# Designing a minibinder against an HxlR family regulator

Our target is an HxlR family transcriptional regulator from Streptomyces.

Target sequence: MCGLDFDSEGRRLLDQLFDKWSLLVLEALCDRPRRFNELRQHLPAITPKSLTTCLRRLERNGVIERLVVSTDPVAIEYRITDLGRSLEAPLQAMLRWVVDHLEVVEAARSDYDERRTRSEQTRLAS

Starting binder: PKLTYEEYVELYERAFDRADEAIDEAERRAGGRYSPSFWWHLRMSARLAVMLGYLLIVRLNRQ

Computed backbone of the complex, before any changes:
Amino acid sequence: MCGLDFDSEGRRLLDQLFDKWSLLVLEALCDRPRRFNELRQHLPAITPKSLTTCLRRLERNGVIERLVVSTDPVAIEYRITDLGRSLEAPLQAMLRWVVDHLEVVEAARSDYDERRTRSEQTRLAS
Amino acid sequence: PKLTYEEYVELYERAFDRADEAIDEAERRAGGRYSPSFWWHLRMSARLAVMLGYLLIVRLNRQ
């Protein structure tokens, strides 16, 4: 946000990763590879079209890979890549910031609310 | 209060859609006063907040 500037390709990547289903699909793949129908069962609200679109997008960005694990009969699984796993670190850092600063933020919110209440009490008394 | 995994996912979906709808409505009401870049940053910030909120709740509740 502050000082961050993205070219068109960087913005396109963020648009694709900050999609509603991208987080949930990656979370479902963190522990093991899964087949398409296993992902649908894990995410019962997703439509097959939305899941197909999401998987294609994540695969194109190198965040997951599509594996042919058998050819007779054909069996396909999706697996999170090392690149996809690398997204955990920045997300964890953001979560850690929230946990580490919750008390400071709550104090700031309380101070703001007290100032506003005093200001409103003075205004109403006039 | 403890929610099931499915209930957390449903809240995330609704919050995500509501954030996008709120940005769309605000952009319509602004009548072109702000750049597309402004709306893009606002939308990504709102989505990030929803995603981080979901991750925080789910991970803390998983102990």

Structures and binding changes alike are computed, not measured, and reflect how a prediction model judges each variant's interface.

## 1. Position 47

We begin by mutating binder arginine 47 to tyrosine. The starting design, our first reference, has no reliable placement on the target, so we have no contacts to consult. This candidate ranks worse. Its placement is also uncertain, leaving the reason open.

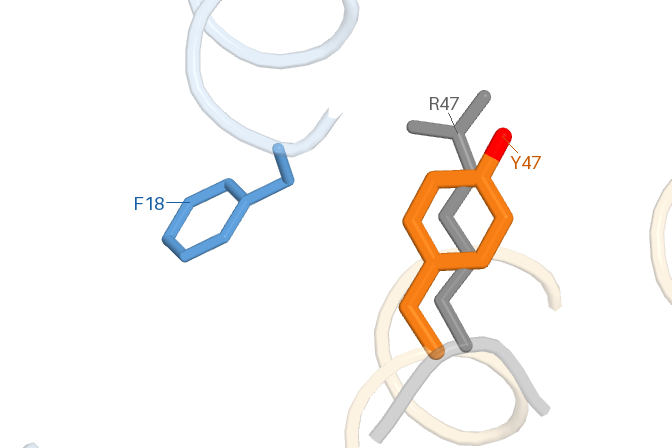
Arginine 47 to tyrosine near target Phe18, with the old binder laid onto the new pose, the old side chain gray, the new one orange and the target blue. These views use one predicted model apiece and draw its polar contacts as dashes; the text follows the consensus of the predictions, so the two can differ.

## 2. Positions 12, 44, 45 and 55

Next, the binder takes tyrosine 12 to methionine, methionine 44 to alanine, serine 45 to leucine and leucine 55 to serine. The set is predicted to weaken binding, and no trustworthy contacts emerge to explain why.

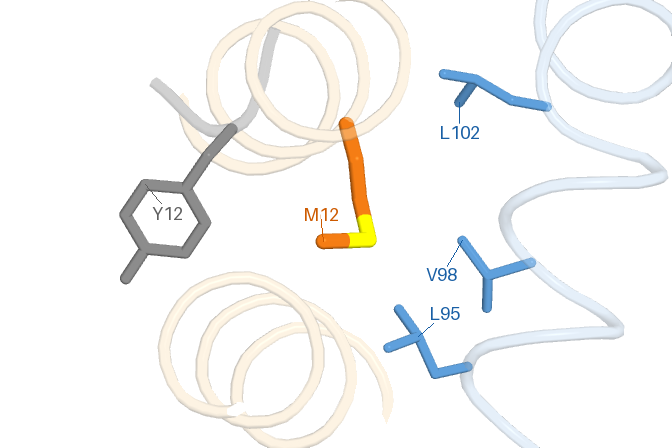
Tyrosine 12 to methionine near target Leu95, Val98 and Leu102, with the old binder overlaid on the new pose.

## 3. Positions 16, 52 and 59

Again from the starting binder, we have phenylalanine 16 to histidine, leucine 52 to phenylalanine and arginine 59 to serine. These are predicted to be harmful. With the binder's position still unsettled, we cannot assign a cause.

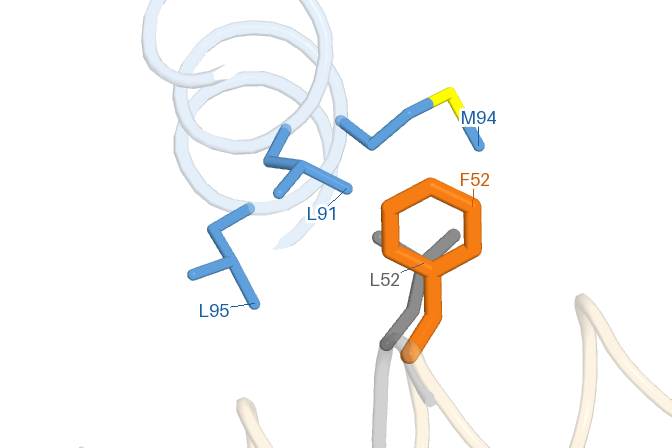
Leucine 52 to phenylalanine beside target Leu91, Met94 and Leu95.

## 4. Position 41

Now consider histidine 41 to phenylalanine, in the binder's second helix, where contacts are so far unknown. The candidate ranks better and becomes the reference. The binder now has a credible placement, yet its Phe41 only grazes target Arg11, so direct contact hardly explains the gain.

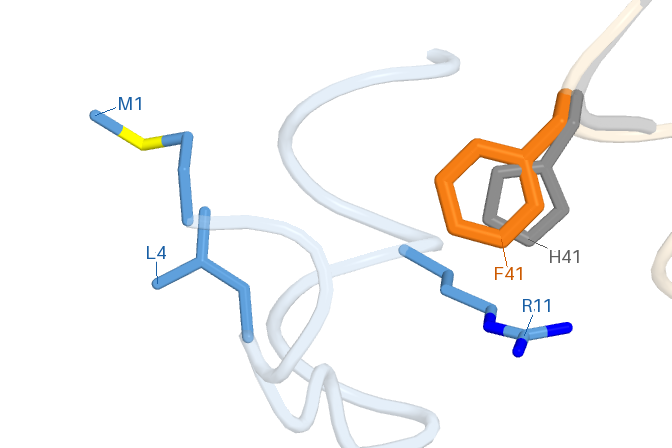
Histidine 41 to phenylalanine with target Met1, Leu4 and Arg11.

## 5. Positions 16, 52 and 56

Here we have phenylalanine 16 to isoleucine, leucine 52 to tryptophan and leucine 56 to arginine. Binder Phe16 rests on target Asp19 and Lys20, while binder Leu52 meets target Met94 and Leu95. Binder Leu56 brushes the same target helix.

The candidate ranks far worse and loses its reliable placement. Extra bulk and charge may suit that hydrophobic helix face poorly, though losing the ring at 16 could also matter.

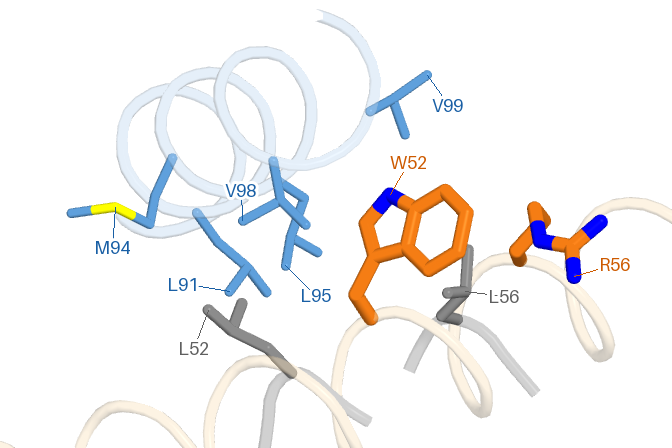
Leucine 52 to tryptophan and leucine 56 to arginine near target Met94, Leu95, Val98 and Val99.

## 6. Positions 16, 17, 44 and 51

This candidate combines phenylalanine 16 to tyrosine, aspartate 17 to glutamine, methionine 44 to isoleucine and methionine 51 to phenylalanine. In the reference, target Lys20 touches binder Phe16 and forms a salt bridge with binder Asp17. Both methionines touch target Phe18.

Predicted binding is about the same, so the reference stays. Binder Tyr16 adds hydrogen bonds to the backbone of target Phe18 and Lys20, but the salt bridge goes, as does binder Arg47's bond to that backbone. Gains and losses may cancel.

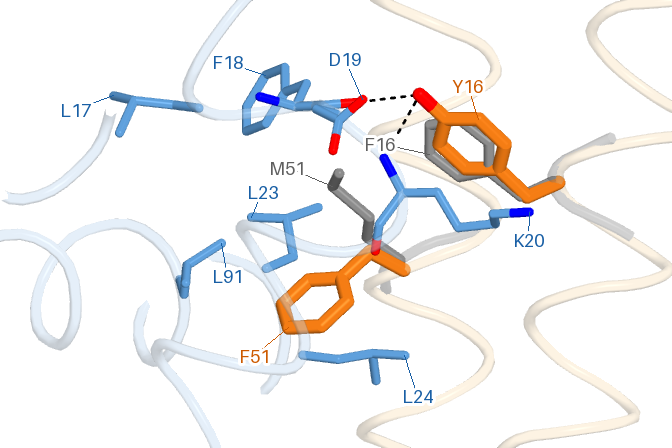
Phenylalanine 16 to tyrosine and methionine 51 to phenylalanine around target Phe18, Lys20 and Leu23.

## 7. Position 13

What about glutamate 13 to leucine? This glutamate, in the binder's first helix, lies against target Lys20 and Trp21. The mutation is predicted to strengthen binding, and we carry it forward. Leucine keeps those neighbours and reaches target Leu24, probably because a nonpolar side chain fits this greasy patch better than a charged one.

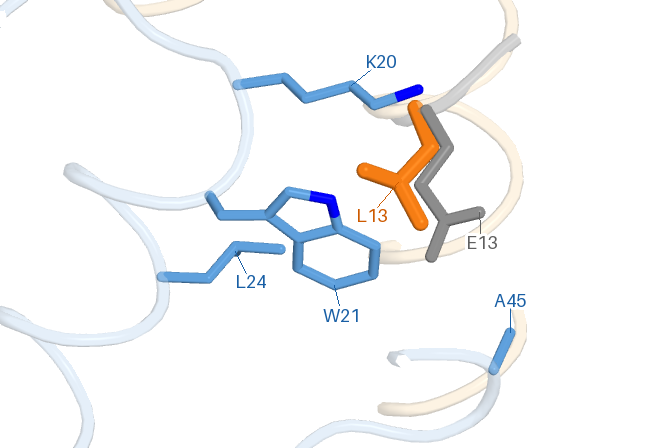
Glutamate 13 to leucine with target Lys20, Trp21 and Leu24.

## 8. Positions 12, 51 and 54

Now come tyrosine 12 to phenylalanine, methionine 51 to phenylalanine and tyrosine 54 to phenylalanine. All these binder residues touch target Leu23. Binder Tyr12 also hydrogen bonds to the backbone of target Lys20, and binder Tyr54 to target Glu27.

The combination ranks better and is our new reference. Those hydrogen bonds disappear, and the rings cover target Leu23 and Leu24. Binder Leu55 gains target Glu27 and Leu91, and binder Arg59 forms a salt bridge with that glutamate. Nonpolar rings may suit this surface, but we cannot credit any single mutation.

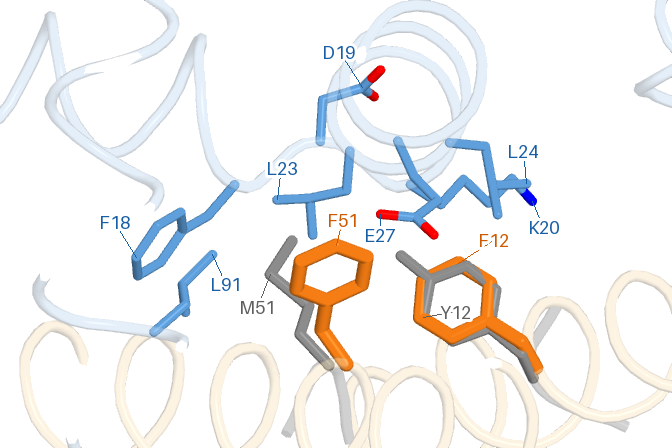
Tyrosine 12 to phenylalanine and methionine 51 to phenylalanine near target Lys20, Leu23 and Leu24.

## 9. Positions 11, 13, 16 and 51

Take leucine 11 to arginine, leucine 13 to valine, phenylalanine 16 to tryptophan and phenylalanine 51 to isoleucine. Binder Leu11 has no steady partner, while the others touch the target between Asp19 and Leu24.

Predicted binding weakens sharply. Valine falls short of target Leu24. Tryptophan and isoleucine both reach target Phe18, perhaps displacing binder Arg47, which stops packing there. Binder Leu55 and Arg59 also lose target Glu27.

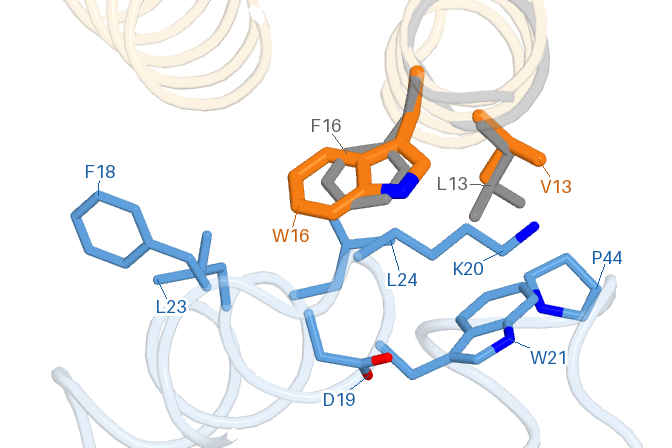
Phenylalanine 16 to tryptophan and leucine 13 to valine with target Phe18, Lys20, Trp21 and Leu24.

## 10. Positions 6, 16, 51 and 55

The mutations are glutamate 6 to valine, phenylalanine 16 to leucine, phenylalanine 51 to isoleucine and leucine 55 to methionine. Binder Glu6 touches target Pro44, the rings cover target Asp19, Lys20 and Leu23, and binder Leu55 meets target Glu27, Leu91 and Leu95.

This candidate ranks far worse and cannot be placed reliably. Removing both rings is a plausible cause, though no contacts confirm it.

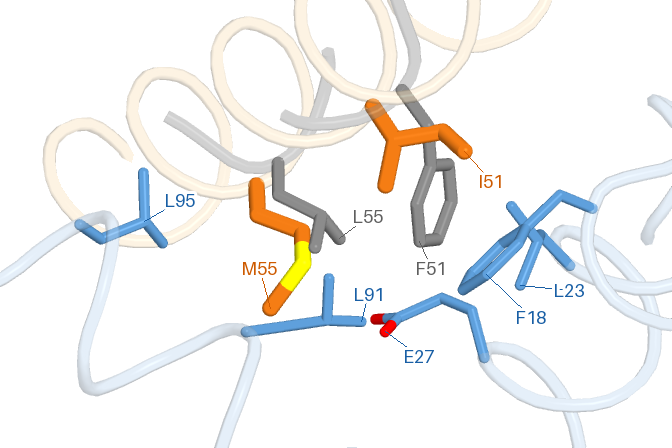
Leucine 55 to methionine and phenylalanine 51 to isoleucine near target Leu23, Glu27, Leu91 and Leu95.

## 11. Positions 16, 44 and 51

Next are phenylalanine 16 to tryptophan, methionine 44 to isoleucine and phenylalanine 51 to isoleucine. The rings have the partners we just saw, and binder Met44 lies on target Leu14 and Phe18.

The set is predicted to be very harmful. Binder Ile44 keeps its neighbours, but as in candidate 9, binder Trp16 and Ile51 reach target Phe18 while binder Arg47 stops packing there. The same contacts with target Glu27 vanish. That repetition points to the shared mutations without separating them.

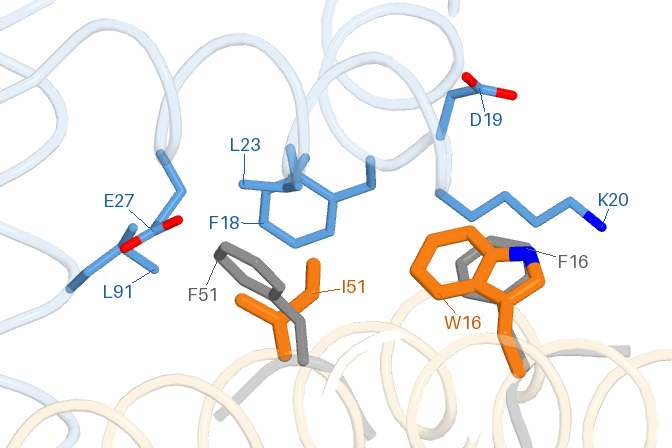
Phenylalanine 16 to tryptophan and phenylalanine 51 to isoleucine around target Phe18, Leu23 and Glu27.

## 12. Position 17

Aspartate 17 to serine changes the binder's salt bridge partner for target Lys20. It is predicted to weaken binding. Serine makes no lasting contact, which suggests that the charge pair matters and that other mutations offset its loss in candidate 6.

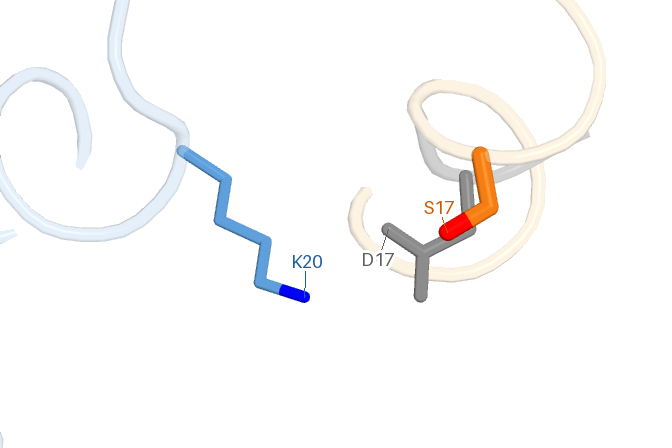
Aspartate 17 to serine beside target Lys20.

## 13. Positions 5, 6, 10 and 44

Now we have tyrosine 5 to arginine, glutamate 6 to alanine, glutamate 10 to arginine and methionine 44 to glutamine. The binder's tyrosine touches target His42, its glutamates sit by target Pro44, and its methionine covers target Leu14 and Phe18.

The set is predicted to be harmless but no help, and the reference stands. Binder Arg5 forms a salt bridge with target Glu27 and a hydrogen bond to target His42, while binder Gln44 bonds to target Asp15. However, binder Arg59 loses its bridges to target Glu27 and Glu88, so this may be an even trade.

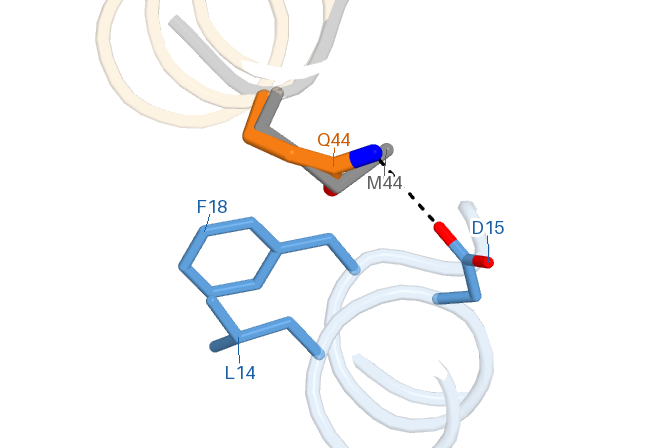
Methionine 44 to glutamine with target Leu14, Asp15 and Phe18.

## 14. Position 47

Consider arginine 47 to threonine. The binder's arginine lies against target Phe18 and hydrogen bonds to its backbone. The candidate ranks worse. Threonine keeps the packing but not the bond, and binder Phe16, Trp40 and Leu55 lose target Asp19, Phe6 and Leu91, respectively. The long side chain may help seat the whole binder.

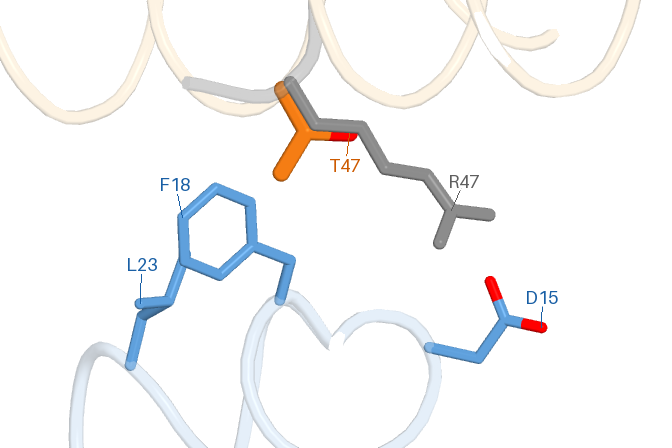
Arginine 47 to threonine near target Asp15, Phe18 and Leu23.

## 15. Positions 6, 41, 44 and 51

This candidate carries glutamate 6 to arginine, phenylalanine 41 to tyrosine, methionine 44 to alanine and phenylalanine 51 to tryptophan. Binder Phe41 has no steady partner, and the others touch target Pro44, Leu14, Phe18 and Leu23.

Binding is predicted to weaken. The tyrosine reaches the target's N-terminal stretch, and the tryptophan adds target Leu24 and Glu27. But alanine only skims target Phe18, and binder Arg47 stops packing on it. Uncovering that ring may outweigh the new contacts.

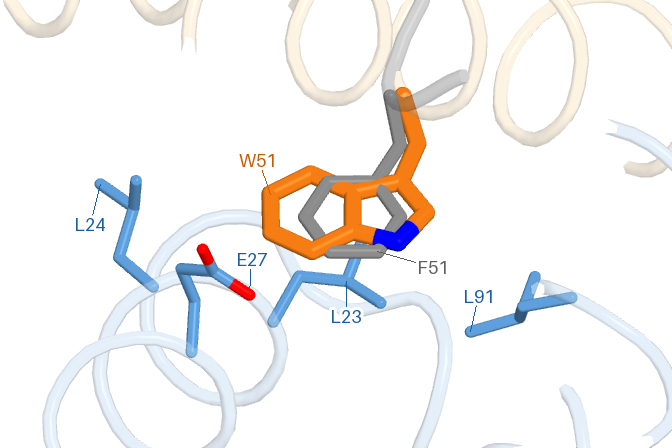
Phenylalanine 51 to tryptophan with target Leu23, Leu24, Glu27 and Leu91.

## 16. Positions 5, 6, 16 and 45

Here are tyrosine 5 to arginine, glutamate 6 to alanine, phenylalanine 16 to tyrosine and serine 45 to alanine. Binder Tyr5 and Glu6 touch target His42 and Pro44, respectively, binder Phe16 lies on target Asp19 and Lys20, and the serine has no steady partner.

Together they are predicted to be helpful, giving us a new reference. Binder Arg5 pairs with target Glu27 and bonds to the backbone of target His42. Binder Tyr16 bonds to the backbone of target Phe18 and Lys20. These links may outweigh the loss of binder Arg47's backbone bond and binder Arg59's bridge to target Glu27. Both new residues also appeared in neutral candidates, so neither earns sole credit.

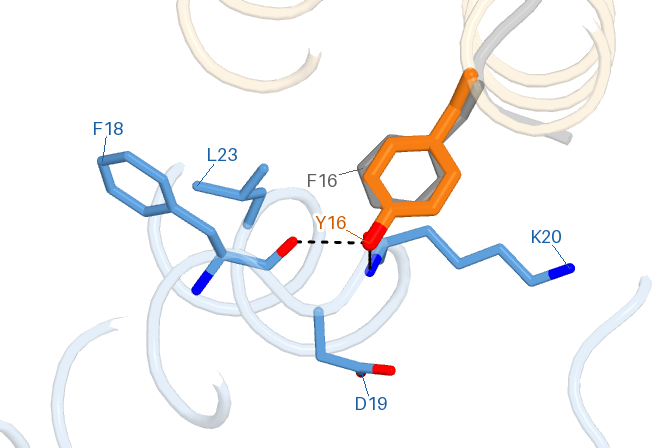
Phenylalanine 16 to tyrosine beside target Phe18, Asp19, Lys20 and Leu23.

## 17. Position 53

Glycine 53 to serine alters a site in the binder's second helix with no stable target contact. The ranking hardly moves, and we keep the reference. Serine finds no partner either, which probably explains the result.

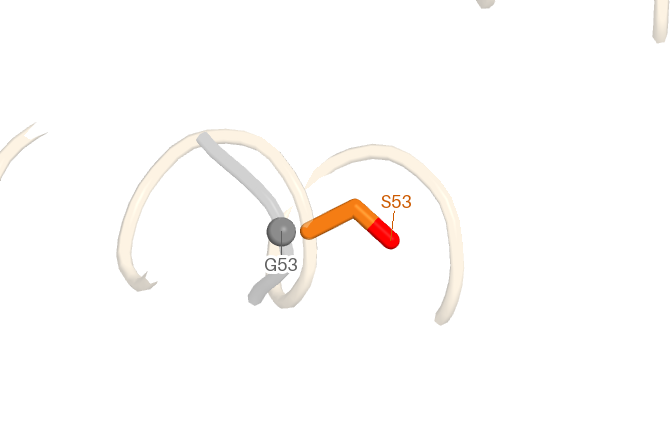
Glycine 53 to serine, with no target residue near enough to draw.

## 18. Positions 5, 12 and 52

Now take arginine 5 to lysine, phenylalanine 12 to arginine and leucine 52 to glutamine. Binder Arg5 holds target Glu27 and His42, binder Phe12 covers target Lys20, Leu23 and Leu24, and binder Leu52 touches target Met94.

The candidate ranks far worse, and its placement becomes uncertain. Burying polar groups against hydrophobic residues is a likely cost, particularly with a positive charge beside target Lys20, but the mutations cannot be separated.

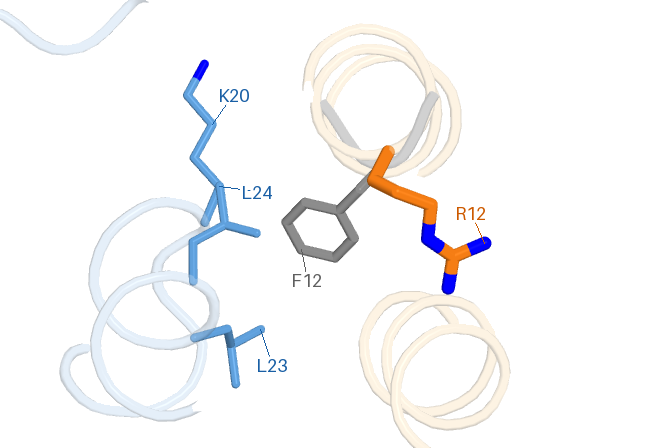
Phenylalanine 12 to arginine near target Lys20, Leu23 and Leu24, with the variant laid onto the earlier design's pose.

## 19. Position 60

Leucine 60 to arginine changes a residue near the binder's C terminus that has no consistent target partner. Predicted binding is essentially unchanged, so the reference stays. Arginine also makes no steady contact, suggesting that this site lies outside the interface.

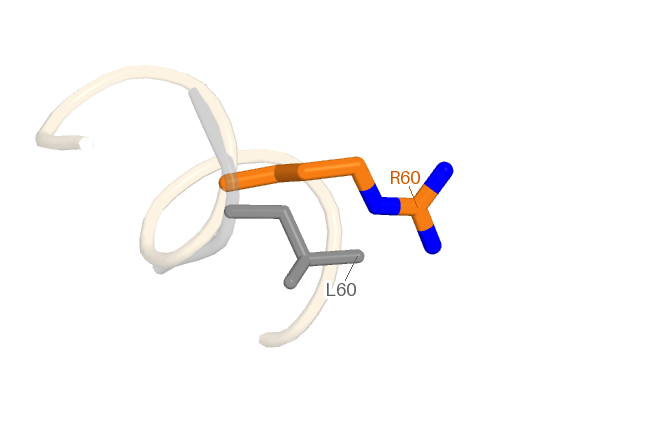
Leucine 60 to arginine, with no target residue close enough to show.

## What this target wants from a binder

The best design is candidate 16, which also carries the mutations of candidates 4, 7 and 8. It ranks far better than the start and has a confidently predicted interface.

Final binder: PKLTRAEYVELFLRAYDRADEAIDEAERRAGGRYSPSFWWFLRMAARLAVFLGFLLIVRLNRQ

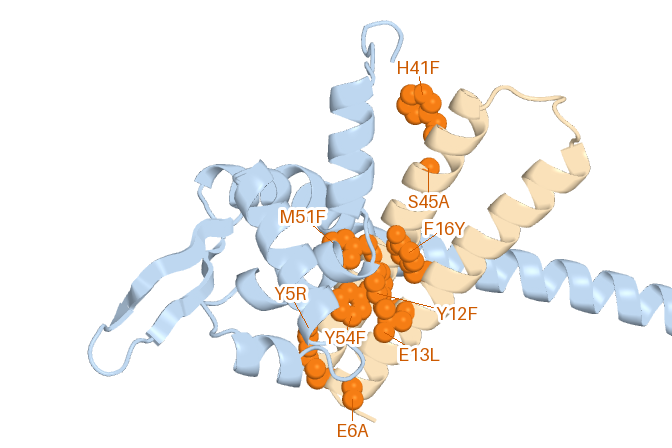
The final complex, with the target pale blue, the binder pale orange and side chains that differ from the start as orange spheres.

The predictions favor a nonpolar centre, with binder Phe12, Leu13, Phe51 and Phe54 covering target Trp21, Leu23 and Leu24. Binder Trp40, Met44, Arg47 and Leu48 extend the packing over target Leu14 and Phe18, while binder Leu52 and Leu55 meet target Met94 and Leu95.

Around that centre, they favor matched polar partners: binder Asp17 for target Lys20, binder Arg5 for target Glu27 and His42, and binder Tyr16 for the target backbone at Phe18 and Lys20. Single mutations support binder Leu13, Asp17, Arg47 and Phe41, although contacts do not explain the last. The other preferences rest on combined mutations or modelled contacts alone.

Finally, the predictions argue against shortening binder Arg47 or simply removing the charge of binder Asp17. With less certainty, they disfavor aliphatic residues or tryptophan at binder position 16, isoleucine at 51, alanine at 44, a charge at 12, and bulky or polar replacements at 52.